Biochemist: The target is bacterial 3-dehydroquinate dehydratase: MKSNYIIINGPNLNLLGIREPEIYGKEGFNEYFLSLKKKFPEIYLNYYQSNHEGDLIDKLHEIGFRYQGIIINPGAYTHYSYAIADALKAIETPAVEVHISDIDQREEFRKISVTGVNCIHMIKGKGLAGYQEALEFLLKNKP

The starting minibinder is: MLSDEEVKELFLNFYPEEDYEEFKELGGPEAFREFMRERGYKLGPLTDIQRYFKEFMEWARRRQ

Modelled complex:
């Protein structure tokens, strides 16, 4: 039976590849996600995106007791959403946090990840490749 | 025009395979294609398609 994994993208990440993709030139997240599914045919990989904190929490609750792994980029909520951090703590499914840019090289408040406290790993500054690295990490640490 | 198989492949981008049975009970690919056509919805970014499936299932559940 194949295991279920999900990528969850927070605010503004639906615009990757639309307004001048600094990370991939012309490749958007859609093409990347579909290519990632093809690379890992042994699993089910889903996608979810929302700009709304409550939607992200509700999705975590929906999948957090029946999925095997979460790859989450909470966007700006990373730095101040105790509600998302609490949701990650409350669920059973392990999460890896991903950031496309290197948040340590930005404003002081961006250096702190509130949500990452309840993730098992963090990958930052690898562009879209960070999502594949996160999936590989989850697969090595499969329960 | 999307085939039933293509609709299922799109569904599985957002939901696990076990949830596909409820989708079929709500009218499945045929009802989903009609839902999109009635609203002028077109294929596009993943986030649009995510929204179409969510809207369709919420709408279809209310009609049961």
């Amino acid at each position: 039976m194949k295991s279920n994994y999900i990528i969850i993208n927070g605010p503004n990440l639906n615009l990757l590849g639309i307004r001048e993709p600094e990370i991939y030139g012309k490749e958007g997240f859609n093409e990347y996600f579909l290519s990632l599914k093809k690379k890992f045919p042994e699993i089910y990989l889903n996608y979810y995106q929302s700009n709304h904190e409550g939607d992200l929490i509700d999705k975590l609750h929906e999948i957090g007791f029946r999925y095997q792994g979460i790859i989450i980029n909470p966007g700006a909520y990373t730095h101040y959403s105790y509600a998302i951090a609490d949701a990650l703590k409350a669920i059973e499914t392990p999460a890896v946090e991903v950031h496309i840019s290197d948040i340590d090289q930005r404003e002081e408040f961006r250096k702190i990840s509130v949500t990452g406290v309840n993730c098992i790993h963090m990958i930052k500054g690898k562009g879209l490749a960070g999502y594949q690295e996160a999936l590989e990490f989850l697969l090595k640490n499969k329960p | 025009m999307l085939s039933d198989e293509e609709v299922k492949e799109l569904f599985l981008n957002f939901y696990p395979e076990e949830d596909y049975e409820e989708f079929k009970e709500l009218g499945g690919p045929e009802a989903f294609r009609e839902f999109m056509r009635e609203r002028g919805y077109k294929l596009g970014p993943l986030t649009d398609i995510q929204r179409y499936f969510k809207e369709f299932m919420e709408w279809a559940r209310r009609r049961q």

Structural biologist: All the structures and binding effects here are computational predictions, not measurements.

Biochemist: What does P16V/D19Q in the binder do to binding?

Structural biologist: Predicted binding suffers badly. In the starting binder, loop residue P16 rests against target Y67, while D19 in helix 2 forms a salt bridge with target R66. The variant has no reliable placement. Neutral glutamine cannot keep that bridge, which may contribute.

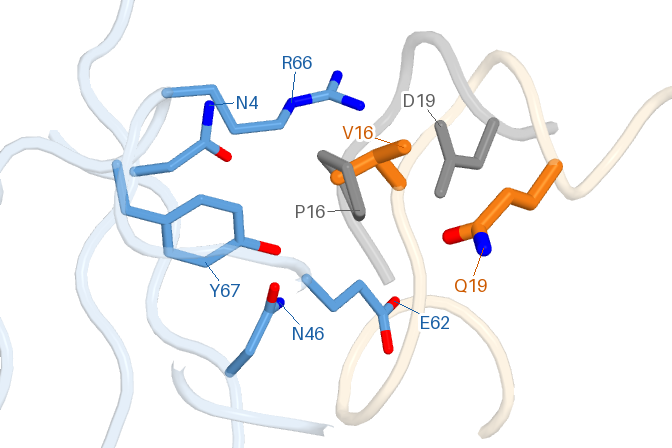
P16V/D19Q, with old side chains in gray, new ones in orange, and target residues including E62, R66 and Y67 in blue. Only one of the repeated predictions is pictured each time, with dashes for its possible hydrogen bonds; some don't hold up in repeat predictions, and the text doesn't count them.

Biochemist: How does E9Y/N13W compare with the start?

Structural biologist: It probably falls far short. In binder helix 1, E9 has no steady partner, but N13 lies against target F33, hydrogen-bonds to target K37 and pairs backbone to backbone with target Y47. No convincing complex emerges, perhaps because tryptophan is too bulky there.

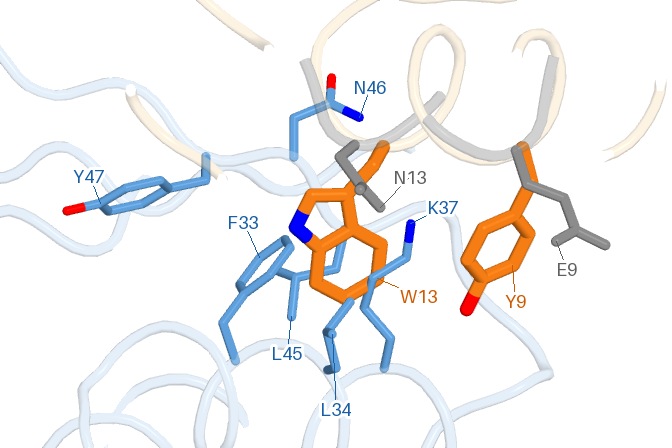
E9Y/N13W laid onto the earlier design's pose, near target F33, K37 and Y47.

Biochemist: Does E9L/E18D sacrifice binding strength?

Structural biologist: Yes, a great deal of predicted strength is lost, and the binder's position becomes uncertain. Its E9 has no lasting contact, and its E18 in helix 2 only grazes target N4 and R66, so the contacts don't explain this.

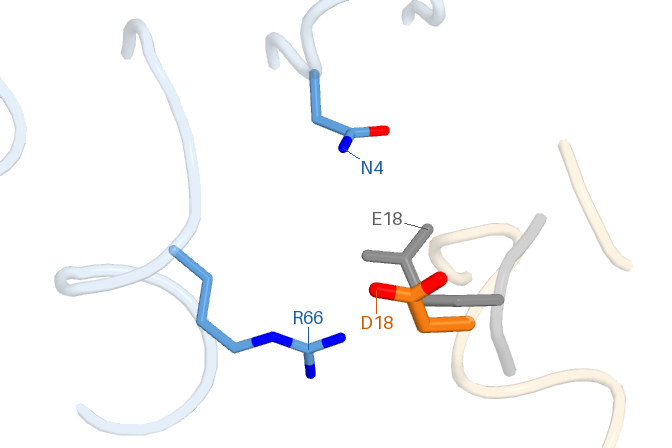
E18D beside target N4 and R66.

Biochemist: I only have budget for variants that improve binding. Does N13D/I49Y qualify?

Structural biologist: It doesn't; predicted binding goes down. Binder D13 keeps the asparagine's partners and turns the hydrogen bond with target K37 into a salt bridge. Binder position 49, in helix 4, has no steady contact either way, while binder T47 loses its packing against target N14. An added charge pair does not guarantee a gain.

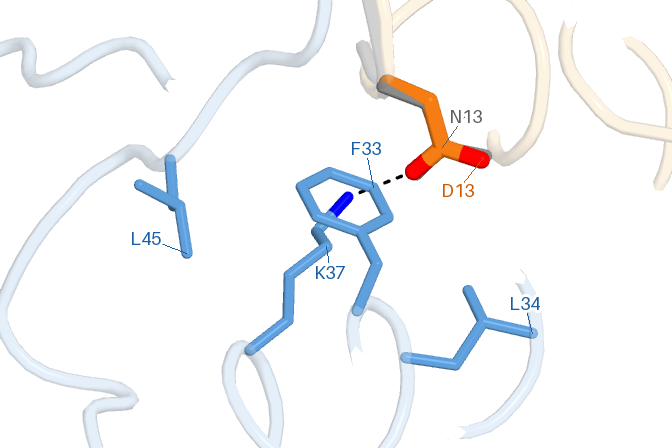
N13D with target F33, L34, K37 and L45.

Biochemist: How would you characterise E9W/L46Q?

Structural biologist: Modelled binding suffers severely. L46, in binder helix 4, nestles against target N30, F33 and Y47, with a backbone hydrogen bond to that N30. The variant cannot be placed with confidence. Polar glutamine may suit this aromatic patch poorly, though E9W could also matter.

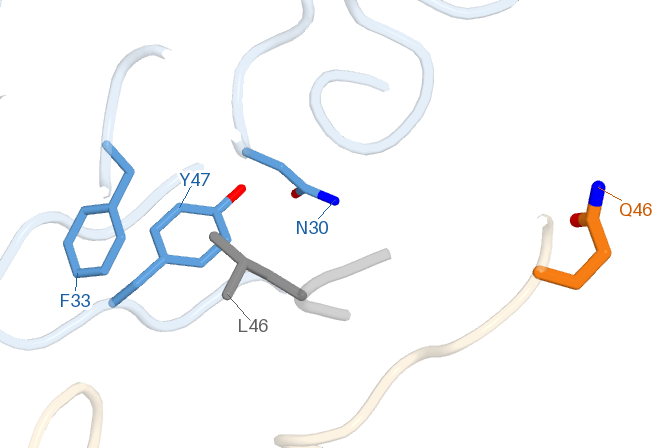
L46Q laid onto the earlier design's pose, near target N30, F33 and Y47.

Biochemist: How does L12G/T47N measure up?

Structural biologist: It probably underperforms the start. In binder helix 1, G12 keeps the backbone hydrogen bond to target N46 and adds one to target K37. Binder N47 retains threonine's packing against target N14 and Q49 and gains a hydrogen bond to the latter. These contacts don't explain the loss; glycine's flexibility might weaken the helix.

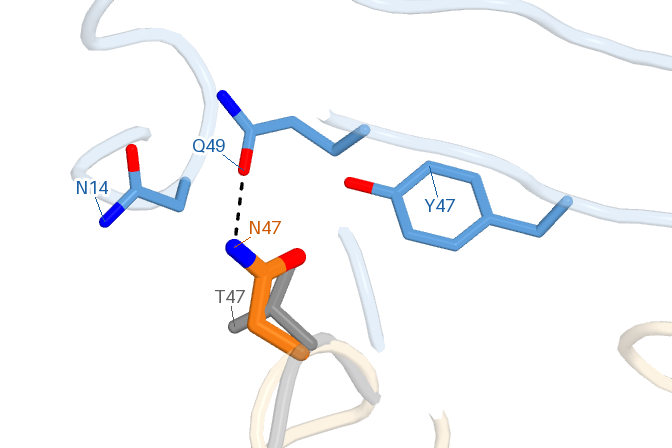
T47N among target N14, Y47 and Q49.

Biochemist: Does Y15F/D19P/T47E cost binding strength?

Structural biologist: Yes, the predicted cost is large, and no dependable pose remains. Binder loop residue Y15 originally just brushes target N46, E62 and Y67. Proline cannot bridge to target R66 and may disturb helix 2, while glutamate puts a charge where threonine meets target N14 and Q49. Any of these could contribute.

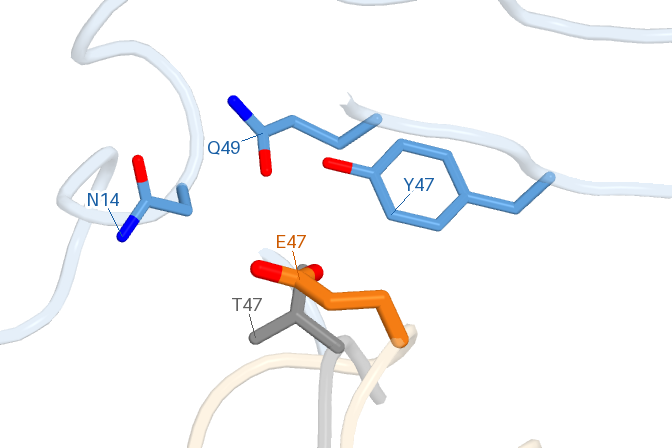
T47E near target N14, Y47 and Q49.

Biochemist: Would G44S/L46W earn a place in my budget?

Structural biologist: No, computed binding drops. Binder loop position 44 loses its faint touch on target N30. Binder W46 keeps leucine's packing partners and reaches target L34, but the backbone hydrogen bond to target N30 disappears. The larger ring may push the backbone out of position.

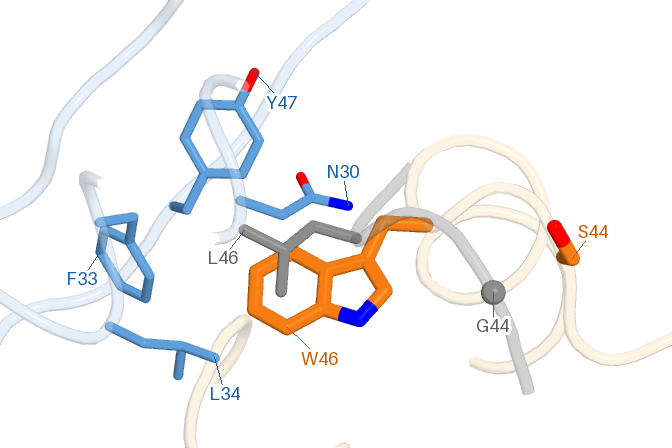
G44S/L46W with target N30, F33, L34 and Y47.

Biochemist: What is the effect of D19Q/Q50W?

Structural biologist: Binding is expected to suffer greatly. Q50, in binder helix 4, lies against target Y48 and hydrogen-bonds to the backbone of target Q49. The variant has no trustworthy pose, plausibly because it gives up both that amide and the charge facing target R66.

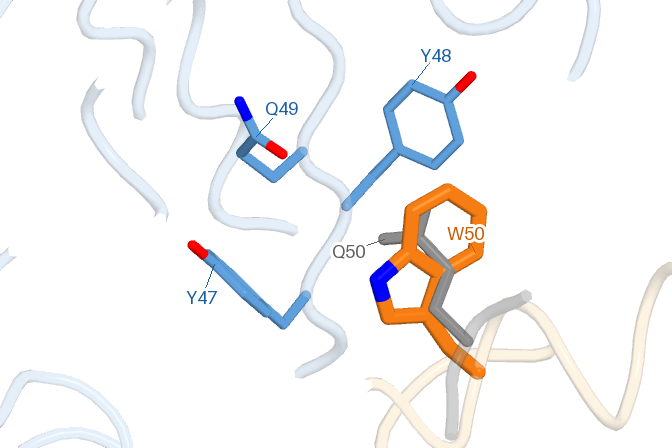
Q50W laid onto the earlier design's pose, beside target Y47, Y48 and Q49.

Biochemist: How does N13M/P16L/T47N fare against the working design?

Structural biologist: It probably does far worse, so the working design is still the starting sequence. The binder's contacts with target K37, Y67 and Q49 all involve replaced residues, and the new arrangement is too uncertain to read. Methionine lacks the amide that bonds to target K37, which is one possible cause.

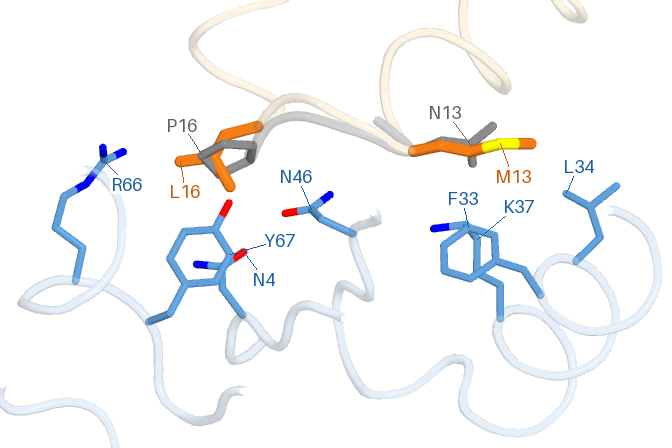
N13M/P16L near target F33, K37 and Y67.

Biochemist: Does D19E/P45S sacrifice strength?

Structural biologist: No, predicted strength improves, and this becomes the working design. Binder E19 keeps the salt bridge with target R66, still near the like charge of target E62. In the binder's loop, S45 only skims target N30, as proline does. Elsewhere, hydrogen bonds appear from binder G44's backbone to target N30 and from binder T47 to target Q49, although binder P16 loses its packing against target Y67. Removing proline may let the loop settle, but neither replacement is tested alone.

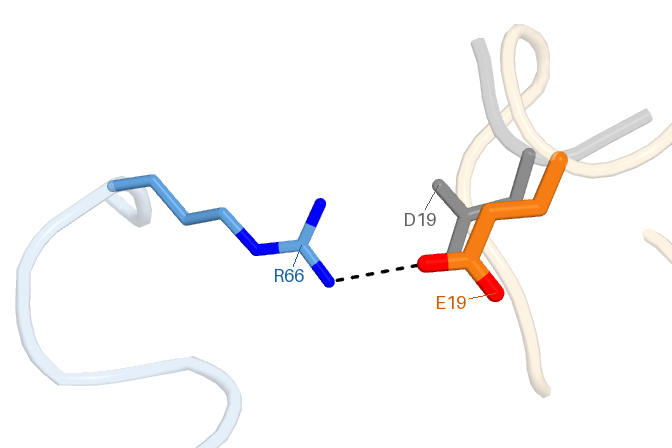
D19E beside target R66.

Biochemist: Does N13V/S45Q qualify for the budget?

Structural biologist: It doesn't; predicted binding falls sharply. Binder V13 keeps the contacts with target F33 and Y47, but can only lean against target K37 without hydrogen-bonding. Binder Q45 grazes target N14, I18 and N30. The hydrogen bonds gained last round also vanish, so lost polar contacts may explain the fall.

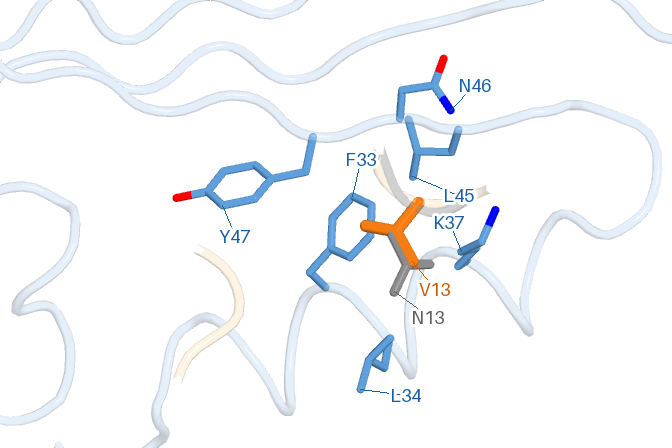
N13V with target F33, K37 and Y47.

Biochemist: What happens to binding with N13D/L46S?

Structural biologist: It suffers heavily in the prediction, with no settled pose. The working design's L46 covers target F29, N30, F33 and Y47, and serine is probably too small and polar to substitute. The binder's amide facing target K37 also becomes an acid, so the causes cannot be separated.

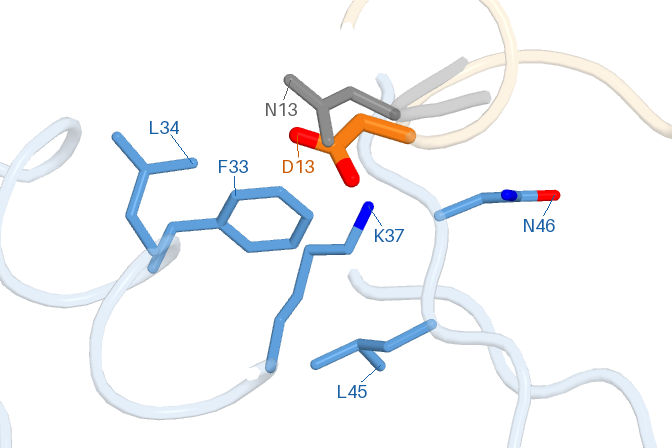
N13D laid onto the earlier design's pose, near target F33 and K37.

Biochemist: How do you evaluate E17P/M57F against the working design?

Structural biologist: It probably outperforms it, and both replacements carry forward. In binder helix 2, position 17 trades a hydrogen bond to target Y44 for packing against it. Proline rings often sit well on aromatic faces and can steady a helix's beginning. Binder position 57, in helix 4, has no steady target contact before or after, though it might help indirectly.

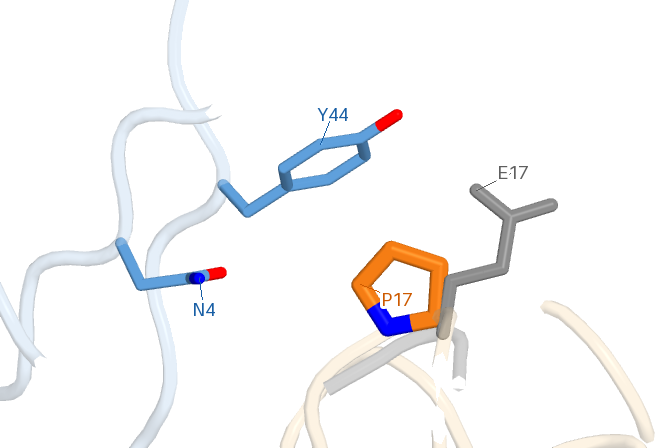
E17P beside target N4 and Y44.

Biochemist: Is strength sacrificed with L12K/E18K/L46F?

Structural biologist: Yes, predicted strength drops steeply. Binder K12 preserves the backbone bond to target N46, but binder K18 brings a positive charge near target R66. Binder F46 gains target L34 while losing target F29 and the backbone bond to target N30. Repulsion and an oversized side chain are both plausible causes.

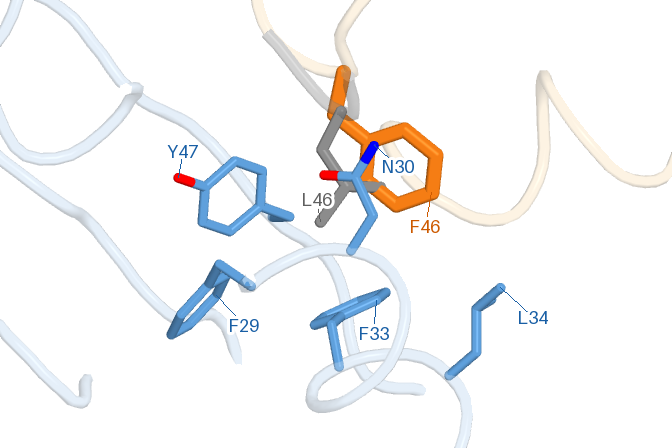
L46F among target F29, N30, F33, L34 and Y47.

Biochemist: Is F14A/L46Q worth funding?

Structural biologist: No, computed binding goes far down. F14, in binder helix 1, presses against target Y47, which alanine hardly reaches. Binder Q46 keeps its backbone bond and adds another hydrogen bond to target N30, but loses target F29. New packing of binder N13 against target K37 and binder T47 against target Q49 apparently cannot offset the lost hydrophobic cover.

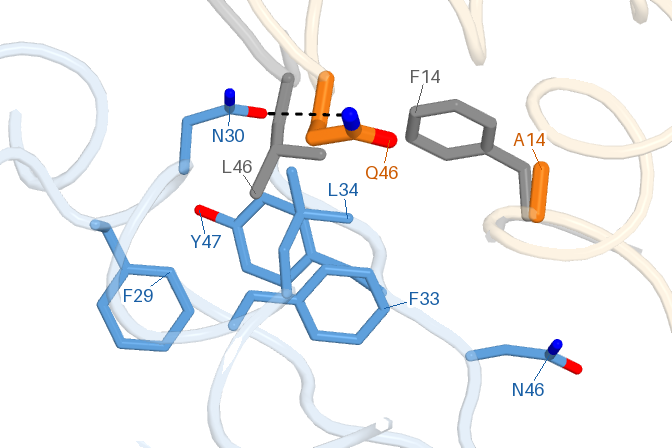
F14A/L46Q with target F29, N30, F33 and Y47.

Biochemist: How does P16L/L43P/I49Q affect binding?

Structural biologist: Predicted binding improves, and all three join the working design. Binder P16, by now back against target Y67, gives way to a leucine that also reaches target N4. Binder positions 43, in a loop, and 49 make no steady target contact either way, and binder E19 no longer sits near target E62. Broader packing and less repulsion may help, but P16L also appears in an earlier losing combination, so context matters.

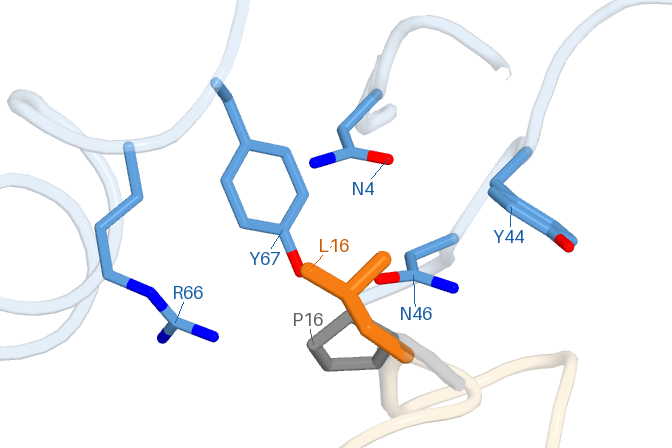
P16L near target N4, R66 and Y67.

Biochemist: Where does N13R/F14Q stand against that design?

Structural biologist: Probably far below it, and no clear binding mode emerges. Arginine would put a positive charge where asparagine bonds to target K37, and glutamine removes the ring that meets target Y47. Either could be responsible.

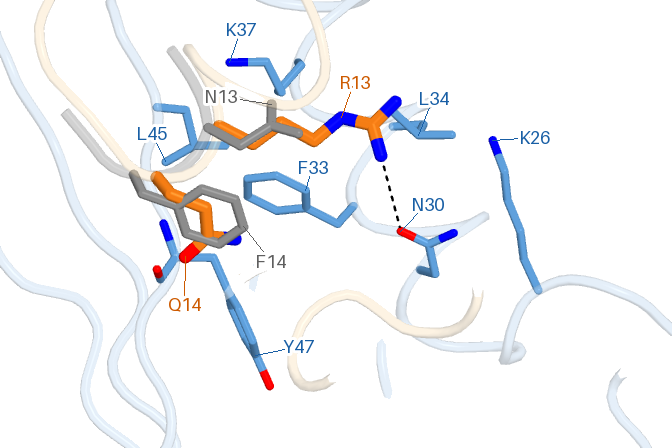
N13R/F14Q near target F33, K37 and Y47.

Biochemist: Does N13D/P17E give up strength?

Structural biologist: Yes, predicted strength declines. Binder D13 again forms a salt bridge with target K37, and binder E18 gains one with target R66. However, binder E17 scarcely meets target Y44, and binder E19 is back near target E62. Lost packing and renewed repulsion may outweigh the new bridges.

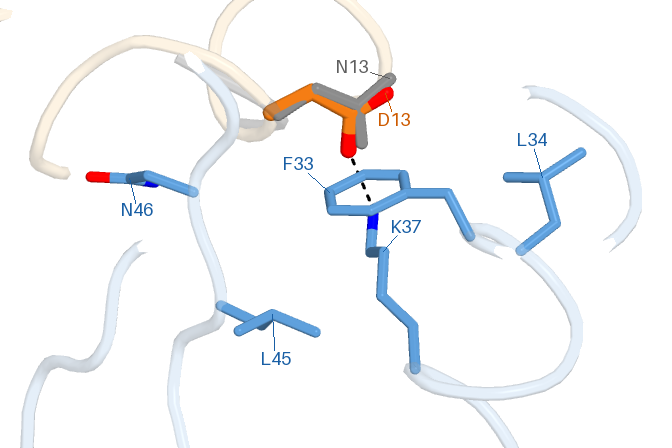
N13D beside target F33, K37 and N46.

Biochemist: Which design comes out best overall?

Structural biologist: The one carrying P16L/E17P/D19E/L43P/P45S/I49Q/M57F, which is predicted to bind far better than the start, with a confidently modelled interface. Its sequence is: MLSDEEVKELFLNFYLPEEYEEFKELGGPEAFREFMRERGYKPGSLTDQQRYFKEFFEWARRRQ

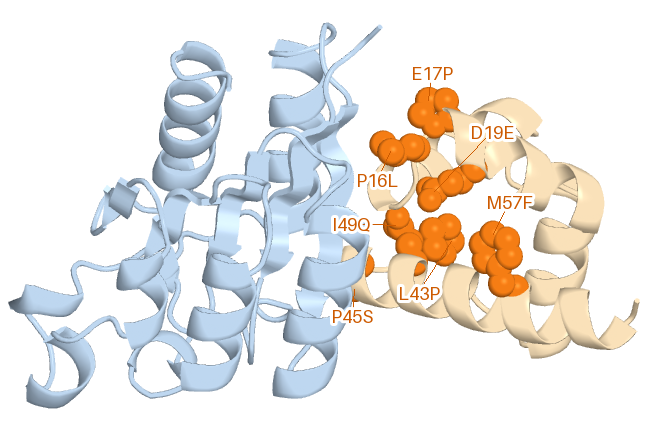
The whole final complex, with the target pale blue, the binder pale orange, and side chains that differ from the start as orange spheres.

Biochemist: So what does this target want from a binder?

Structural biologist: The predictions favor well-fitted hydrophobic cover for its aromatic residues. On the binder, that means leucine at 46 against target F29, F33 and Y47, phenylalanine at 14 against target Y47, leucine at 16 against target N4 and Y67, and proline at 17 against target Y44.

Around these, they favor specific polar partners on the binder: a small neutral amide at 13 for target K37, an acid at 19 for target R66, threonine at 47 for target N14 and Q49, and glutamine at 50 for target Y48 and the backbone of target Q49. The binder's backbone contributes too, bonding from positions 12 and 15 to target N46, from 13 to target Y47, and from 44 and 46 to target N30.

They disfavor replacing binder N13, making position 46 bulkier or polar, removing the ring at 14 or the charge at 19, and placing positive charges near target K37 or R66. Because every round combines replacements, these preferences are inferences, but they point toward keeping the packing and backbone hydrogen bonds intact before adding salt bridges.